Fitting a nanobody to a DUF4279 domain-containing protein

The surface this nanobody covers is a spread of beta strands and adjoining loops on a DUF4279 domain-containing protein from Actinomycetes. It mixes hydrophobic, polar and charged side chains.

Target sequence: MRTAATFRLHGPPAEVTRRLGVRPSTATDSLWCLTSPPSDSELAVHLTRLLDVLEPHRAALWELAEAGHPADWFCLVASHATEHAVELDRRLLGRLLTLPGELLLDVCGDERD

Starting nanobody: QVQLQESGGGLVQAGGSLRLSCAASGSTYHDIRMGWYRQAPGKQRELVAVIYDGFTALADSVKGRFTISRDNAKNTVYLQMDSLRPEDTAVYYCNALYNKGTIKKYWGQGTQVTVSS

Every complex here is modelled, and every binding outcome is computed from those models rather than measured. Numbering runs sequentially along each chain, and residues belong to the binder unless marked as the target's. Each trial mutates the template, meaning the best design so far.

1. Does the Y29F, R33P variant bind more tightly or more loosely than the starting template? Prediction: Far more loosely. In CDR1, R33 forms a salt bridge with target D106 and rests against target C108, while Y29 only grazes the target. The variant has no reliable modelled position. Proline cannot pair with a carboxylate, which may explain the loss, though the two mutations are not separated.

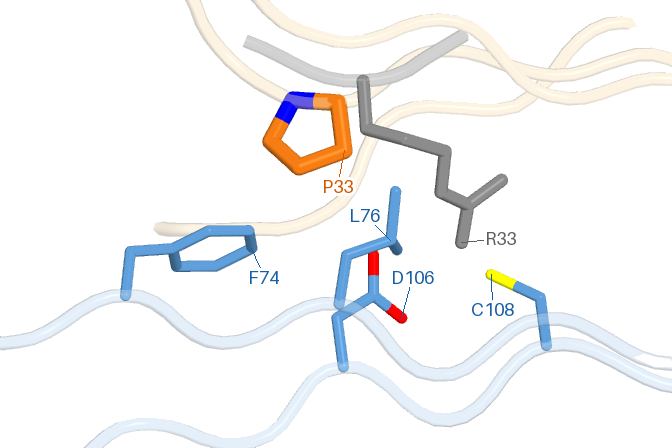
R33P near target F74, L76, D106 and C108, with the old side chain gray, the new one orange and target residues blue. These views use one predicted model apiece and draw its polar contacts as dashes; the text counts only contacts that most of the models share.

2. Does R33M with K105V represent an improvement in binding? Prediction: No, a large regression. Methionine is long but lacks the charge that pairs R33 with target D106, and valine cannot make the side-chain hydrogen bond from K105, in CDR3, to the backbone of target V107. Either loss could matter, and the variant's placement is uncertain.

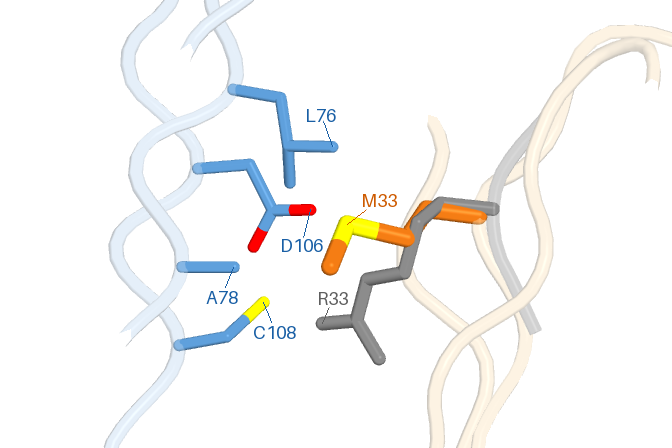
R33M overlaid on the template's pose, near target L76, A78, D106 and C108.

3. Is H30N with L58Y a gain or a loss for binding? Prediction: Seemingly a gain. Neither old residue holds a steady contact, whereas N30 in CDR1 lies against target T28 and Y58 in CDR2 brushes target H80. Elsewhere, D31 meets target L31 and T56 makes a backbone hydrogen bond to target R2, while bonds to target G109 and T35 disappear. The benefit may come from this wider adjustment. Both mutations enter the template.

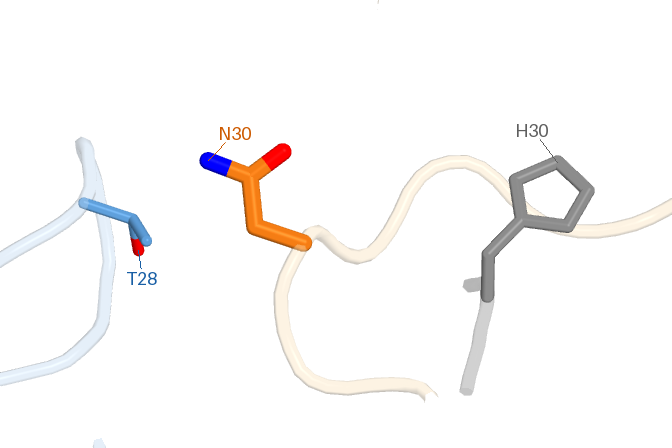
H30N beside target T28, with the old binder overlaid on the new pose.

4. Is the Y52D, T56Y variant likely to gain or lose affinity? Prediction: Likely to lose a great deal. In CDR2, Y52 hydrogen-bonds to target R8 and covers target F74 and L76, and T56 has its backbone bond to target R2. No dependable complex emerges. Aspartate plausibly suits that hydrophobic patch poorly, although the added bulk at 56 may contribute.

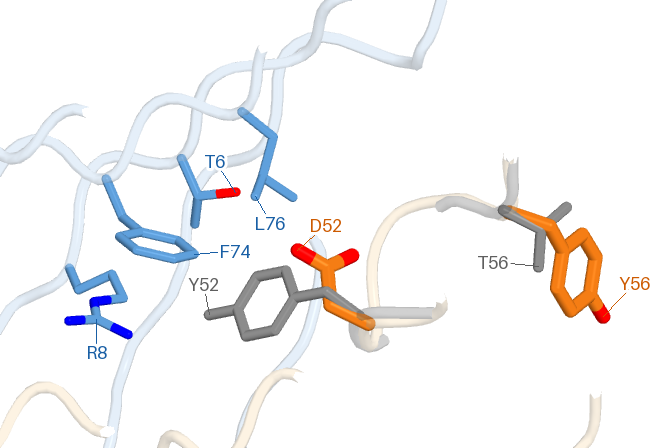
Y52D and T56Y overlaid on the template's pose, near target T6, R8, F74 and L76.

5. Does F55N with N99A improve complementarity at the interface? Prediction: No, binding worsens. F55 in CDR2 spans target R2, T3, A4, P38, L76 and A78. Of these, N55 keeps only P38, while touching target T35 and hydrogen-bonding to target T6. In CDR3, N99 skims target R8 and L104, whereas A99 makes a backbone hydrogen bond to target R8 and meets target F74. Losing the ring's broad coverage probably outweighs these additions.

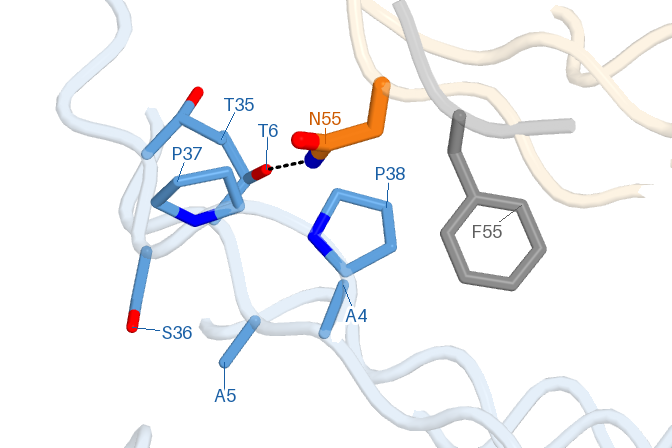
F55N among target A4, T6, T35 and P38.

6. Is the nanobody a worse binder than the template after I32M and N99A? Prediction: No, it binds better. A99 again replaces glancing contacts with a backbone bond to target R8. Position 32 in CDR1 has no steady contact before or after, but its neighbor D31 gains hydrogen bonds to target T28 and S30. These bonds may outweigh losses elsewhere, including I103 against target L104. Neither mutation earns sole credit, and both carry forward.

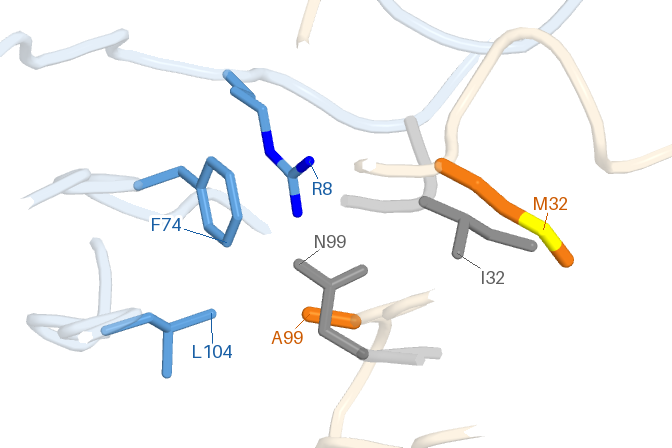
N99A and I32M, with target R8, F74 and L104.

7. Does the Y58W variant bind more tightly or more loosely than the template? Prediction: More tightly. Both rings merely brush target H80, so local contacts do not explain the gain. The effect may be indirect, since K100 in CDR3 now hydrogen-bonds to target S30 and leans on target L31. W58 joins the template.

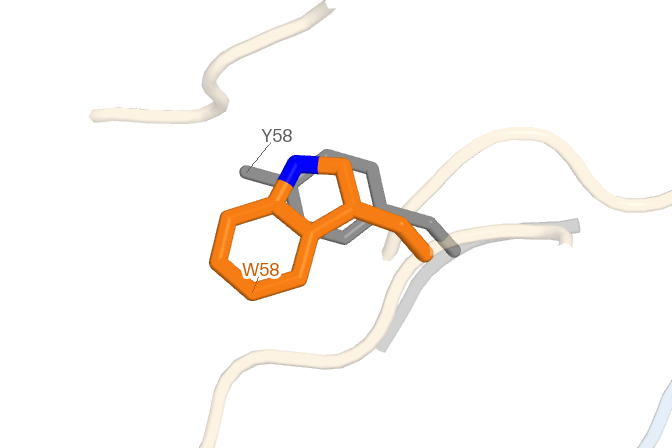
Y58W, with no target residue close enough to draw.

8. Does G54R represent an improvement in binding? Prediction: No, a regression. G54 in CDR2 has no steady contact, and arginine only skims target S25, T26 and P38. Next door, D53 loses its hydrogen bond to target T35, which the template has regained. Replacing flexible glycine may disturb the loop for little return.

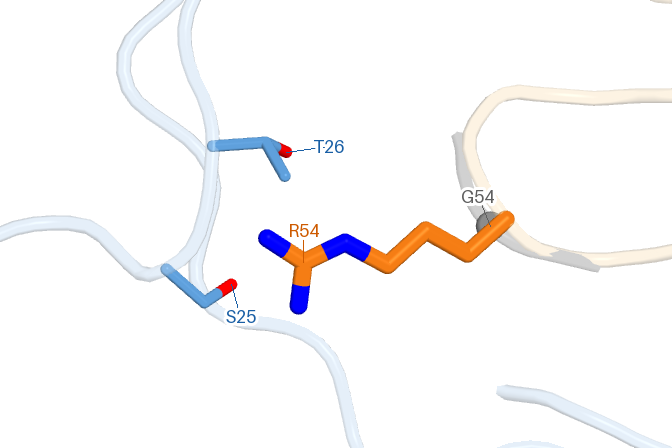
G54R near target S25 and T26.

9. Is D53E a gain or a loss for binding? Prediction: Seemingly a large loss. D53 in CDR2 hydrogen-bonds to target T26 and T35 and sits snugly against the former. Glutamate keeps both bonds but loses that packing. Its extra methylene may fit less well, though so small a contact change hardly explains the size of the drop.

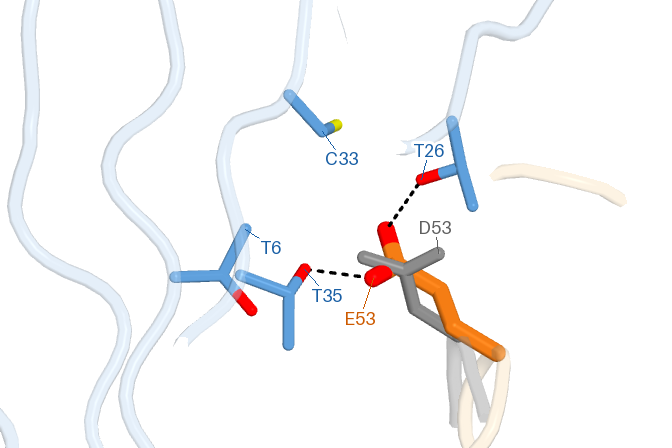
D53E among target T6, T26, C33 and T35.

10. Is the R33V, G54R variant likely to gain or lose affinity? Prediction: Likely to lose heavily. Valine cannot form the salt bridge to target D106, and replacing the contact-free G54 with arginine is already unfavorable alone. The variant cannot be placed with confidence, and the missing charge plausibly deepens the loss.

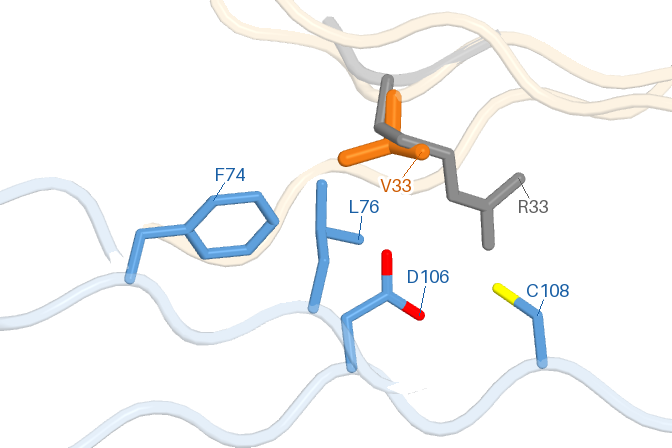
R33V overlaid on the template's pose, near target F74, L76, D106 and C108.

11. Does D53E with G54R improve complementarity? Prediction: No, binding worsens. E53 keeps the hydrogen bond to target T35 but lets go of target T26, while R54 adds only a faint touch on target P38. The pair costs less than D53E alone, so the penalties do not simply add, and the contacts do not show why.

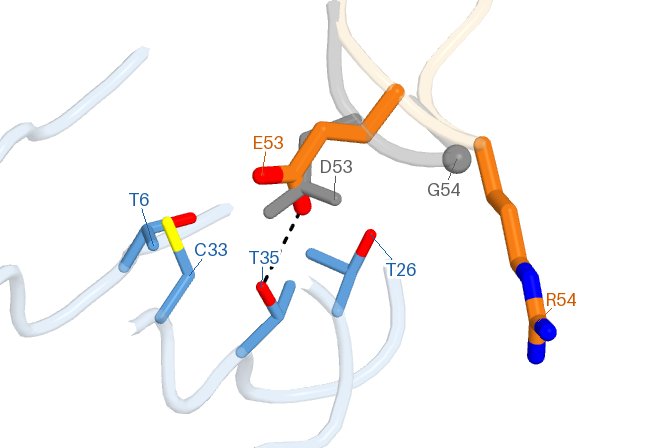
D53E and G54R, with target T6, T26, C33 and T35.

12. Is the nanobody a worse binder after R33V and K100L? Prediction: Yes, far worse. In the template, R33 pairs with target D106, while K100 lies along target H10 and L31 and hydrogen-bonds to target S30. Hydrocarbon side chains can supply neither polar interaction, which may be why no convincing complex forms.

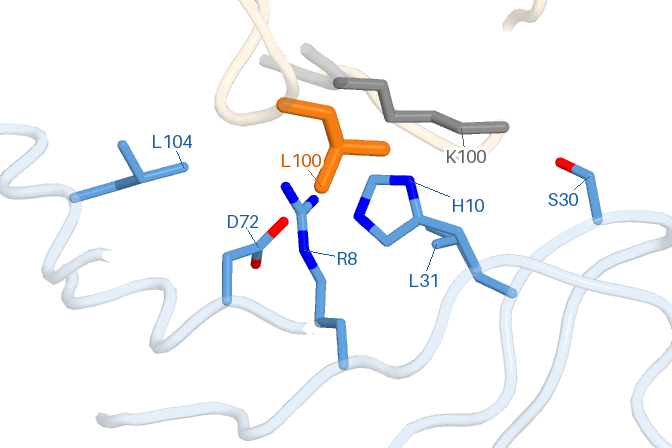
K100L overlaid on the template's pose, near target R8, H10, S30 and L31.

13. Does the A57I, K105R variant bind more tightly or more loosely than the template? Prediction: More loosely. A57 in CDR2 scarcely reaches target R2, whereas isoleucine presses against target R2, P38, L76 and A78. Position 105 now has no steady contact as either lysine or arginine. The contacts leave this loss unexplained, a reminder that extra packing need not help.

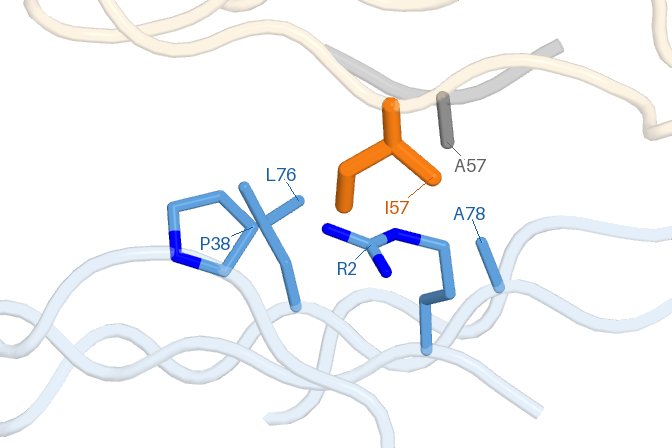
A57I among target R2, P38, L76 and A78.

14. Does R33V with L97A represent an improvement in binding? Prediction: No, a large regression. V33 trades the salt bridge for contact with target F74 and L76. In CDR3, L97 rests on target F74 and D106, but the shorter alanine only grazes the latter. The new hydrophobic contacts apparently cannot compensate for leaving target D106 without its partner.

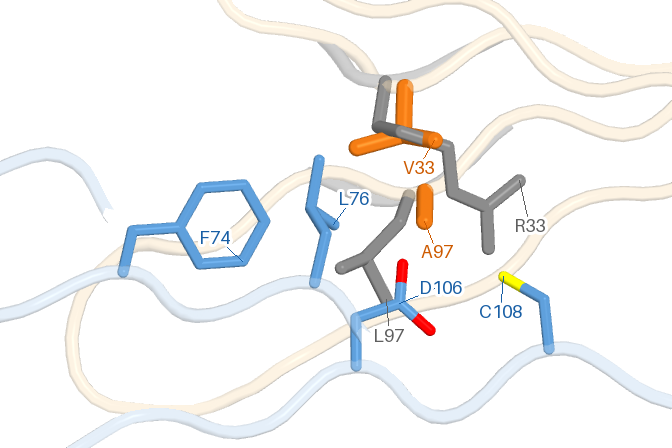
R33V and L97A, with target F74, L76, D106 and C108.

15. Is R33V alone a gain or a loss for binding? Prediction: Seemingly a large loss. Without the arginine that pairs with target D106, the nanobody finds no reliable placement. This trial isolates position 33 and supports the inference that its salt bridge anchors the interface.

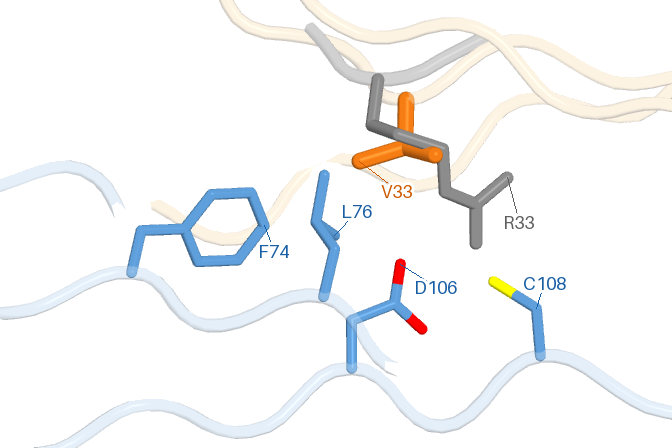
R33V superimposed on the template's pose, beside target F74, L76, D106 and C108.

16. Is the R33V, A57I variant likely to gain or lose affinity? Prediction: Likely to lose a great deal. The charge facing target D106 is gone again, and enlarging A57, which just reaches target R2, brings no rescue. The modelled complex is too uncertain to assign new contacts.

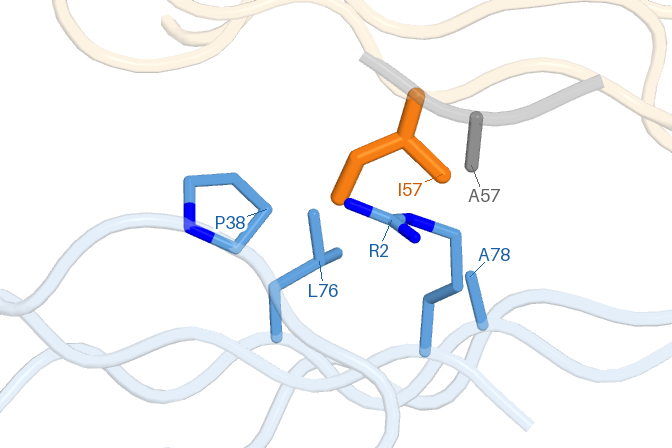
A57I overlaid on the template's pose, near target R2, P38, L76 and A78.

The best design is the template from trial 7, carrying H30N, I32M, L58W and N99A relative to the start. It is predicted to bind far better than the starting nanobody, with a confidently modelled interface.

Final nanobody: QVQLQESGGGLVQAGGSLRLSCAASGSTYNDMRMGWYRQAPGKQRELVAVIYDGFTAWADSVKGRFTISRDNAKNTVYLQMDSLRPEDTAVYYCNALYAKGTIKKYWGQGTQVTVSS

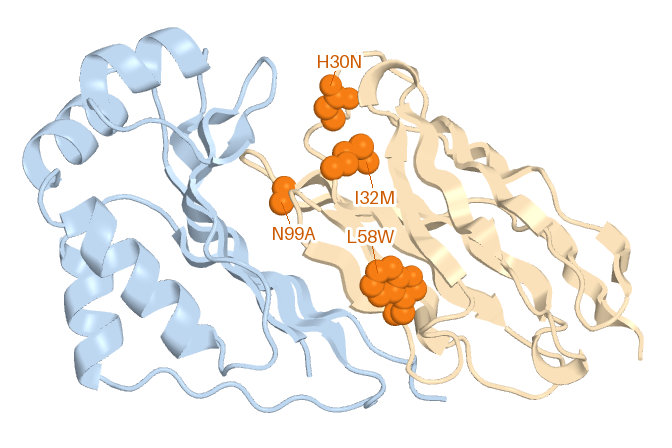
The whole final complex, with the target pale blue, the binder pale orange and side chains that differ from the start as orange spheres.

Against this target, the predictions most clearly favor arginine at 33, opposite target D106. Every variant with proline, methionine or valine there fares far worse. They also favor a short acid at 53, between target T26 and T35, followed by glycine at 54. Paired mutations suggest, less firmly, keeping aromatic Y52 and hydrophobic L97 over target F74, and aromatic F55 against target P38.

Around that center, the favored design sets polar N30, D31 and K100 against the target's T28 to L31 stretch, and a small alanine at 99 beside target R8. It also carries methionine at 32 and prefers tryptophan to tyrosine at 58, though neither position makes much direct contact. Framework residues 44 to 47 meet target C108 to E111, but no trial tests them. The predictions argue against removing the charge at 33, lengthening 53, putting arginine at 54, or exchanging the aromatic rings at 52 and 55 for small polar groups.